The target was the PIN-like domain-containing protein from Eubacteriales.

Target sequence: MGDDSDKKEIYKRYFFVDYENVNRDGMNGIVKLSDKDCVRVYYSDAAETLTFGLHRRIQVSQAEFEYIKIQIPIKNAVDCQILFDIGNFIRENKNAEYYIVSKDSDFDKAIEGLKNRKIKIKKIADIAKRNEDPVEKQVKNNTGQTKLKQTVDNEKREAQVRSFFGQHFKEKKYVEQKEKIIQVIVESKTKQAVNNNLMKLYPNETVHVIYKRIQPLIKNLPGR

Starting binder sequence: NEKREERRELREDLREYLEALRQVRDRTTDPELREVAQEQIDEVEEFLEENADDDEDDDDDDKDRKMRLPKNAPLFNQLFRESKEIIRSR

Co-folded model of the target and the binder:
């Protein structure tokens, strides 16, 4: 009788999903994956649920899925576990493609280091976007770490706002105004500036709806 | 109509999953795996019972209905893998 309990399957693509960061939207595209794909879902008590719709998509996907629960809720525990596991998988399969599914910039330096060691790795916002080009070509020749950090922070903020917009604005009249509304939220430095800049573009009733809906995005901005 | 068809497909796929979960529960000799299977069965049955009418209004409630991610992830991963093998063998 052979011992098959320790066999490891070799996949062509590994996805490490930072579920607390991307949640359901990060899993977009899993239905189109194949049996050469492995998806690892990292979570803790902070994000310990999924919709039955997402569960069904995991059920019908051909990819191999694994749930990894982080037992100790310390700062960056999920990030550390993802990076540690990537290190272990690389030792066994250096030539696979590795994807960190997260919007968190804390992965960026580790990804740089791994790319320098010829590892095929990148960070993606969701699984469907694994073939999209990064915007690295547009950031070359930046000077100083302050400019680079500010550019990365602005891109993180814009991505956060864009994701929130897609989740909370479904009406055609808002979708048609998507880029204008996002630009106001990203560029305004205070809550009053958000409101004033929206009022330059839209009637008062429309501004009231938008402003109330985006409160989670702007609650940490100064009032003035 | 498209929302009704998607909801029907969701329920059909969950019923298939439920049948596979029951097969894993009934065949296993591991009492911990059986307990994890029964917990999952209970959540799926509750969802299906609350959404038995395919003619329901497509409010946000059904899309926002949630199940727990597992407390014992290794045993759930085993349960889920065995359930998918049963489904694929049909």
């Amino acid at each position: 009788m052979g011992d098959d309990s320790d066999k490891k399957e070799i996949y062509k693509r590994y996805f490490f999903v930072d579920y607390e960061n991307v949640n359901r939207d990060g899993m977009n595209g899993i239905v189109k994956l194949s049996d050469k794909d492995c998806v690892r879902v990292y979570y803790s008590d902070a994000a310990e649920t999924l919709t039955f719709g997402l569960h069904r998509r995991i059920q019908v996907s051909q990819a191999e899925f694994e749930y990894i629960k982080i037992q100790i809720p310390i700062k960056n525990a999920v990030d550390c576990q993802i990076l540690f596991d990537i290190g272990n998988f690389i030792r066994e399969n250096k030539n696979a493609e590795y994807y960190i599914v997260s919007k968190d910039s804390d992965f960026d330096k580790a990804i740089e280091g791994l790319k320098n060691r010829k590892i095929k790795i990148k960070k993606i916002a969701d699984i469907a976007k694994r073939n999209e080009d990064p915007v690295e070509k547009q950031v070359k020749n930046n000077t100083g770490q302050t400019k680079l950090k500010q550019t990365v922070d602005n891109e993180k903020r814009e991505a956060q706002v864009r994701s929130f917009f897609g989740q909370h604005f479904k009406e055609k009249k808002y979708v048609e105004q998507k880029e204008k509304i996002i630009q106001v939220i990203v560029e305004s430095k205070t809550k009053q500036a958000v409101n004033n800049n929206l009022m330059k573009l839209y009637p008062n009733e429309t501004v009231h709806v938008i402003y109330k809906r985006i409160q989670p995005l702007i609650k940490n901005l100064p009032g003035r | 109509n498209e929302k009704r068809e998607e909801r029907r497909e969701l329920r059909e796929d969950l019923r298939e999953y439920l049948e596979a979960l029951r097969q894993v529960r009934d065949r296993t000799t591991d009492p911990e795996l059986r307990e994890v299977a029964q917990e999952q069965i209970d959540e799926v049955e509750e969802f299906l019972e609350e959404n038995a009418d395919d003619d329901e209004d497509d409010d946000d409630d059904d899309k926002d209905r949630k199940m727990r991610l597992p407390k014992n992830a290794p045993l759930f991963n085993q349960l889920f893998r065995e359930s998918k093998e049963i489904i694929r063998s049909r």

All structures and binding outcomes here came from computer predictions, and none was measured.

## Mutant 1: position 9

The first mutation was E to Q at position 9, in the binder's first helix, where E9 formed a salt bridge with target R56. The mutant scored level with the starting design, which was retained. Q9 only grazed R56, and binder I87 lost contact with target Q59, so neither interaction seemed essential.

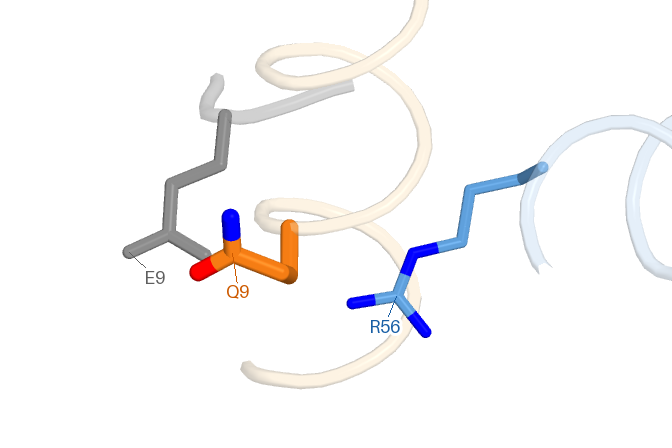
E to Q at position 9 beside target R56, with the old side chain gray, the new one orange and target residues blue. Here and below, any dashes link polar atoms that lie close in one sampled model; the text goes by what most predictions agree on, which may be fewer bonds.

## Mutant 2: position 65

R to Y at position 65 replaced a loop residue that lay against target F52 and shared a backbone hydrogen bond with it. This was predicted to diminish binding and was dropped. Y65 preserved the bond but not the packing, perhaps because its rigid ring could not follow the path of arginine's flexible chain.

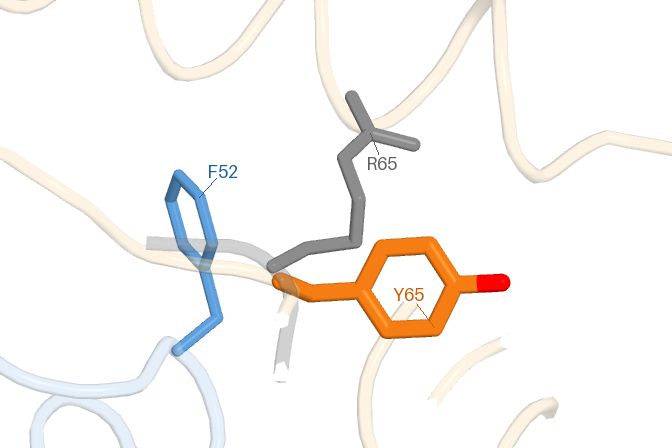
R to Y at position 65, overlaid near target F52.

## Mutant 3: position 17

In the first helix, Y17 rested on target H55 and Q59. Changing Y to A at position 17 was predicted to be very harmful. A17 reached only Q59, while binder F80 lost contact with H55 and binder D13 lost its backbone hydrogen bond to Q59. The large ring probably both filled this patch and supported its neighbors.

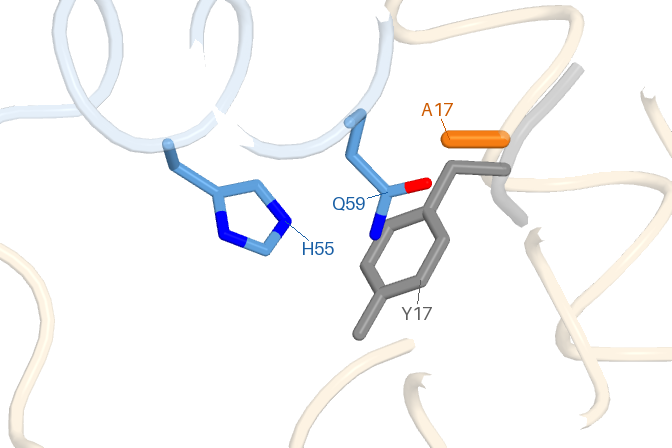
Y to A at position 17, with target H55 and Q59.

## Mutant 4: position 66

K to P at position 66 altered the binder's short strand, where K66 lay along target T49, L50 and T51. The mutation was predicted to boost binding, and this became the best design so far. Of those residues, P66 touched only T49, but binder K63 gained backbone hydrogen bonds with target T51 and G53. Proline restricts backbone motion and may have held this segment in a shape suited to the target's strand.

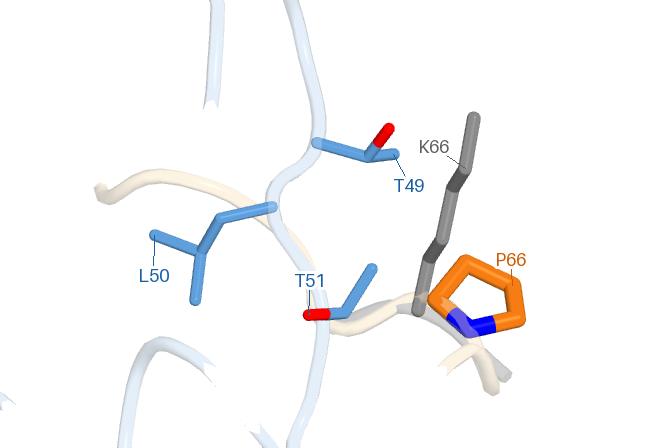
K to P at position 66, with target T49, L50 and T51.

## Mutant 5: position 65 with P66

R to Y at position 65 was repeated with P66 present, where R65 made only its backbone hydrogen bond with target F52. The predicted effect was neutral, and R65 stayed. Y65 maintained that bond, and this time there was no packing to lose, which may explain the difference from mutant 2. Binder K63 lost its new hydrogen bonds, suggesting that they were not the whole benefit of P66.

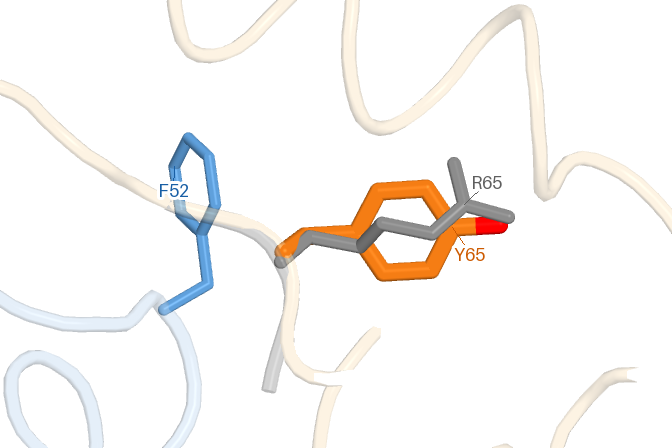
R to Y at position 65 in the P66 design, overlaid near target F52.

## Mutant 6: position 63

Loop residue K63 made backbone hydrogen bonds with target T51 and G53. K to R at position 63 was predicted to be harmless but was not adopted. R63 retained the bonds and added contact with G53. Bonds made through the backbone probably depended little on which long, basic side chain was present.

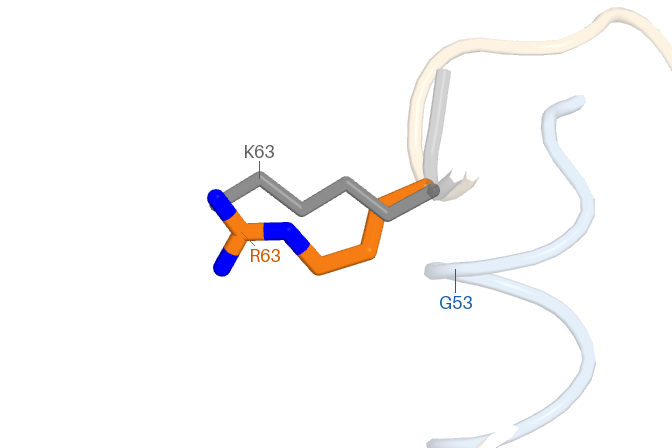
K to R at position 63, overlaid near target G53.

## Mutant 7: position 84

K to R at position 84 changed a third-helix residue that hydrogen-bonded to the backbone of target I58, S61 and A63. The mutant scored alongside the best design so far and did not replace it. R84 still bonded to S61 and A63, though not I58. Either basic group could apparently serve the backbone oxygens around the end of this target helix.

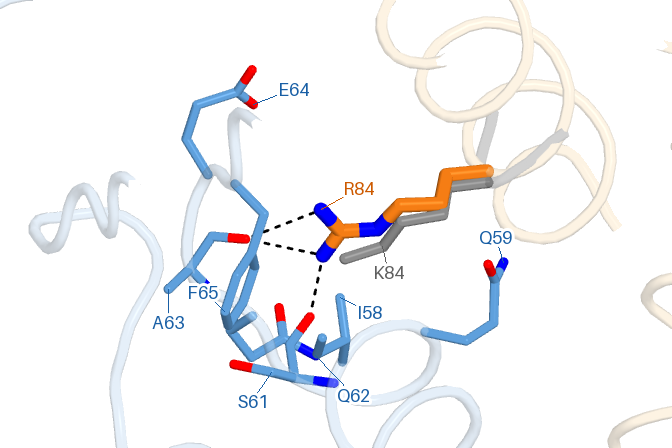
K to R at position 84, with target I58, Q59 and S61 through F65.

## Mutant 8: position 70

P70, in the loop before the third helix, nestled against target Y43 and Y67 and made a backbone hydrogen bond to Y43. With P to R at position 70, the predicted effect was strongly negative. Only the hydrogen bond survived at that position. Binder L69 also came away from target Y19 and T49, and binder A73 from target Y67. Proline likely both shaped the loop and offered a compact nonpolar surface to the tyrosines.

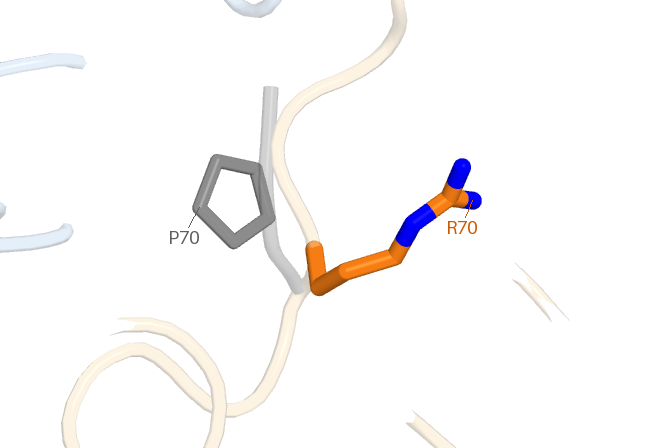
P to R at position 70, overlaid, with no target residue near enough to draw.

## Mutant 9: position 10

L to I at position 10 exchanged a first-helix residue that leaned on target R56. This mutant scored below the best design so far. I10 still touched R56, so the contacts did not explain the drop. Isoleucine branches closer to the backbone and may have fitted the helix or the interface less well.

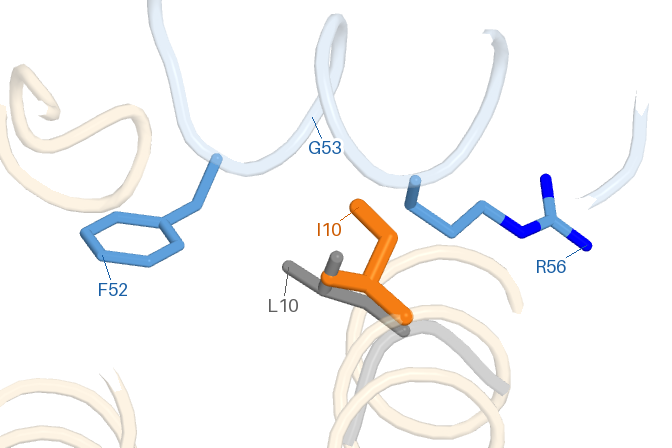
L to I at position 10, with target F52, G53 and R56.

## Mutant 10: position 17

Y to R at position 17 put a charged side chain where tyrosine had covered target H55 and Q59. It was predicted to diminish binding sharply. R17 touched both and hydrogen-bonded to H55, and binder R68 gained a salt bridge with target E48. However, binder L69 lost contact with target Y19 and T49, as did binder P70 with target Y67. Taken with the alanine result, this suggested that the site needed an aromatic ring rather than reach alone.

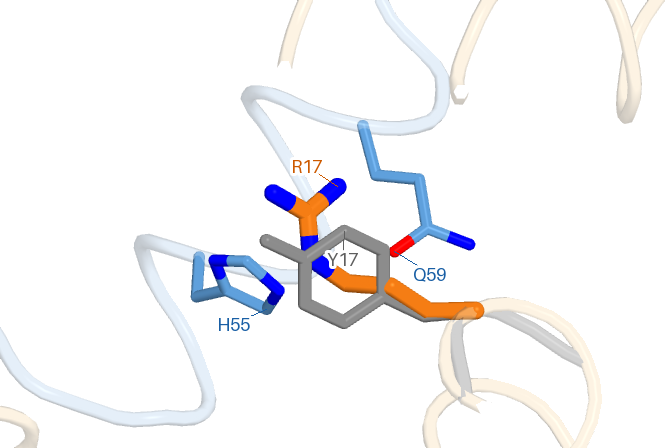
Y to R at position 17, overlaid near target H55 and Q59.

## Mutant 11: position 76

In the third helix, F76 sat against target Y67. F to H at position 76 was predicted to be helpful and was carried forward with P66 as the best design so far. H76 lay against the same tyrosine, leaving the gain unexplained by contacts. A smaller, more polar ring may simply have suited this spot.

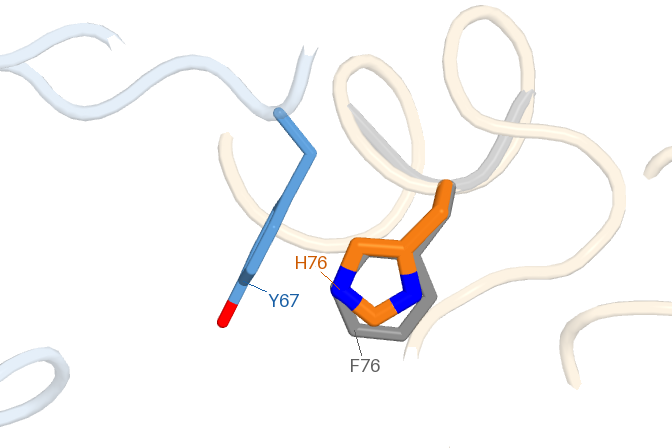
F to H at position 76, overlaid near target Y67.

## Mutant 12: position 84 with H76

K to R at position 84 was retried with H76 present, where K84 bonded only to the backbone of target S61. Predicted binding was essentially unchanged, and K84 stayed. R84 bonded to both S61 and A63, and binder R88 also reached the S61 backbone. Extra hydrogen bonds here seemed to add little, possibly because water competed for them.

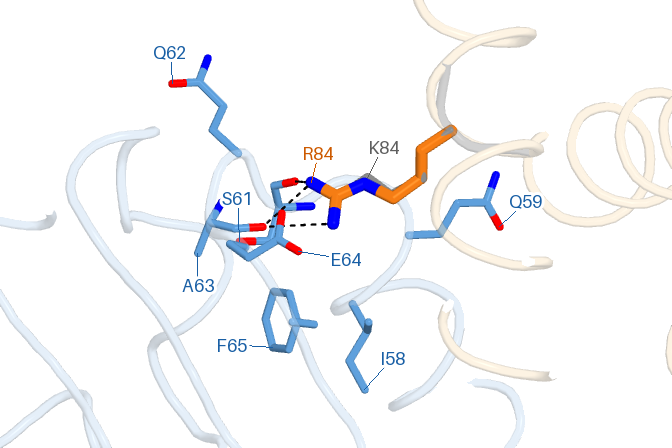
K to R at position 84 in the H76 design, overlaid near target I58, Q59 and S61 through F65.

## Mutant 13: position 67

M to Y at position 67 replaced a strand residue that paired with the backbone of target L50 and fitted among L50, T51, F52 and H55. The mutant scored far below the best design so far. The new tyrosine made all the same contacts, so these gave no explanation. The pocket may have accommodated flexible methionine better than a bulky ring with a hydroxyl.

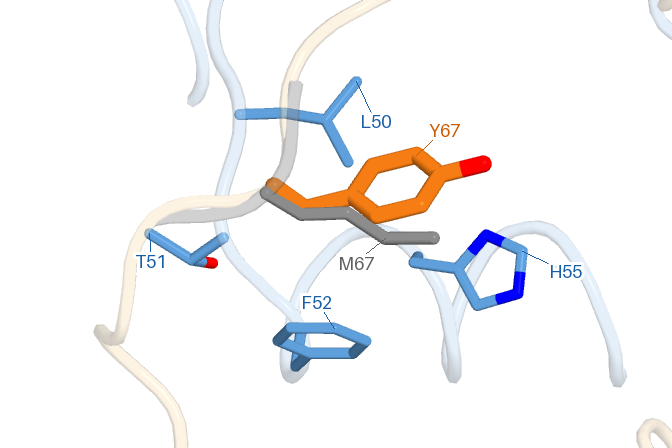
M to Y at position 67, with target L50, T51, F52 and H55.

## Mutant 14: position 10

L to A at position 10 shortened the side chain lying against target R56. The predicted effect was negative. A10 still touched R56, but binder E9 lost its salt bridge to it. Since mutant 1 had tolerated losing that bridge and isoleucine had also fallen short, leucine's particular shape was the likelier factor.

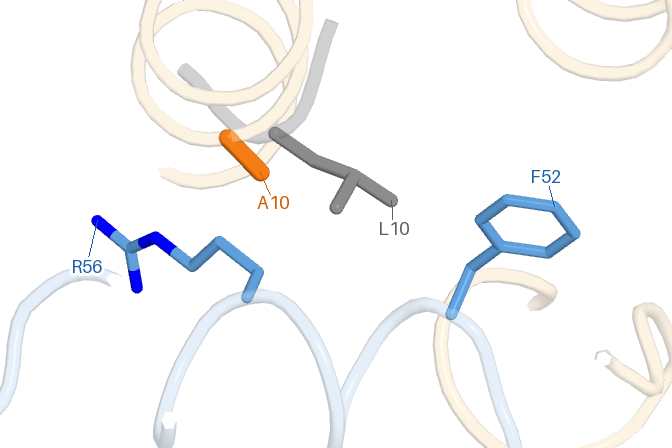
L to A at position 10, with target F52 and R56.

## Mutant 15: position 17

Y to P at position 17 placed proline in the first helix, where tyrosine had contacted target H55 and Q59. It was predicted to be severely harmful. P17 touched only Q59, and the binder shifted on the target. Binder D64 and F80 gained contacts with target T51 and F65, respectively, but binder E9, D13 and K63 lost polar links to target R56, Q59 and T51. Besides removing the aromatic ring, proline probably distorted the helix.

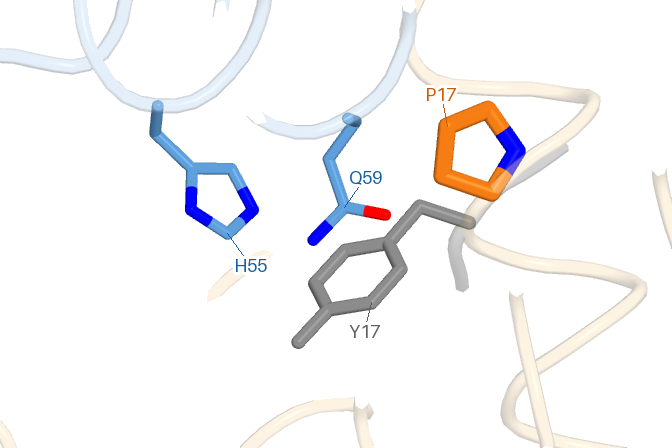
Y to P at position 17, with target H55 and Q59.

## Mutant 16: position 44

V44, in the second helix, only brushed target F52. After V to S at position 44, the mutant scored well below the best design so far. S44 had no consistent target contact. Binder L69 and F80 lost contact with target A47 and H55, respectively, although binder R68 gained a salt bridge with target E48. Valine may have supported the binder's own hydrophobic packing, which a small polar serine could not do.

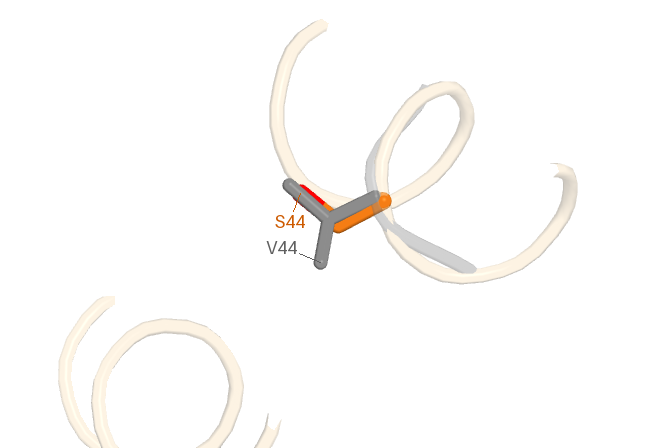
V to S at position 44, overlaid, with no target residue near enough to draw.

## Final design

The best design overall was mutant 11, combining K to P at position 66 with F to H at position 76. It scored above the starting design, and its interface was predicted with confidence.

Final binder sequence: NEKREERRELREDLREYLEALRQVRDRTTDPELREVAQEQIDEVEEFLEENADDDEDDDDDDKDRPMRLPKNAPLHNQLFRESKEIIRSR

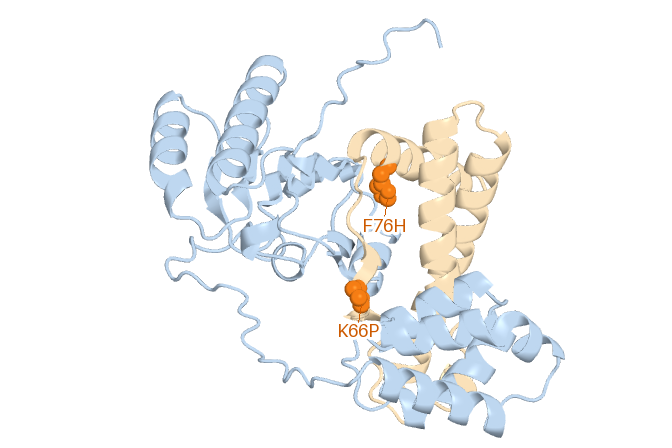
The final complex, with the target pale blue, the binder pale orange and the side chains changed at positions 66 and 76 as orange spheres.

## What the predictions favored

The predictions favored a binder strand paired with the backbone around target L50, flanked by closely fitting side chains. On the binder, that meant aromatic Y17 against target H55 and Q59, flexible M67 in the pocket by L50 and F52, P70 beside target Y43 and Y67, and L10 against R56. Binder L69 and F80 also packed broadly, though neither was mutated. Proline was preferred to lysine at position 66, and histidine to phenylalanine at position 76.

Binder positions 9, 63 and 84 tolerated conservative polar swaps, and position 65 accepted tyrosine once P66 was present. The changes to avoid were losing the ring at position 17, reshaping L10, placing tyrosine at 67 or arginine at 70, and replacing nonpolar V44 with serine. Extra hydrogen bonds or salt bridges did not by themselves improve predicted binding.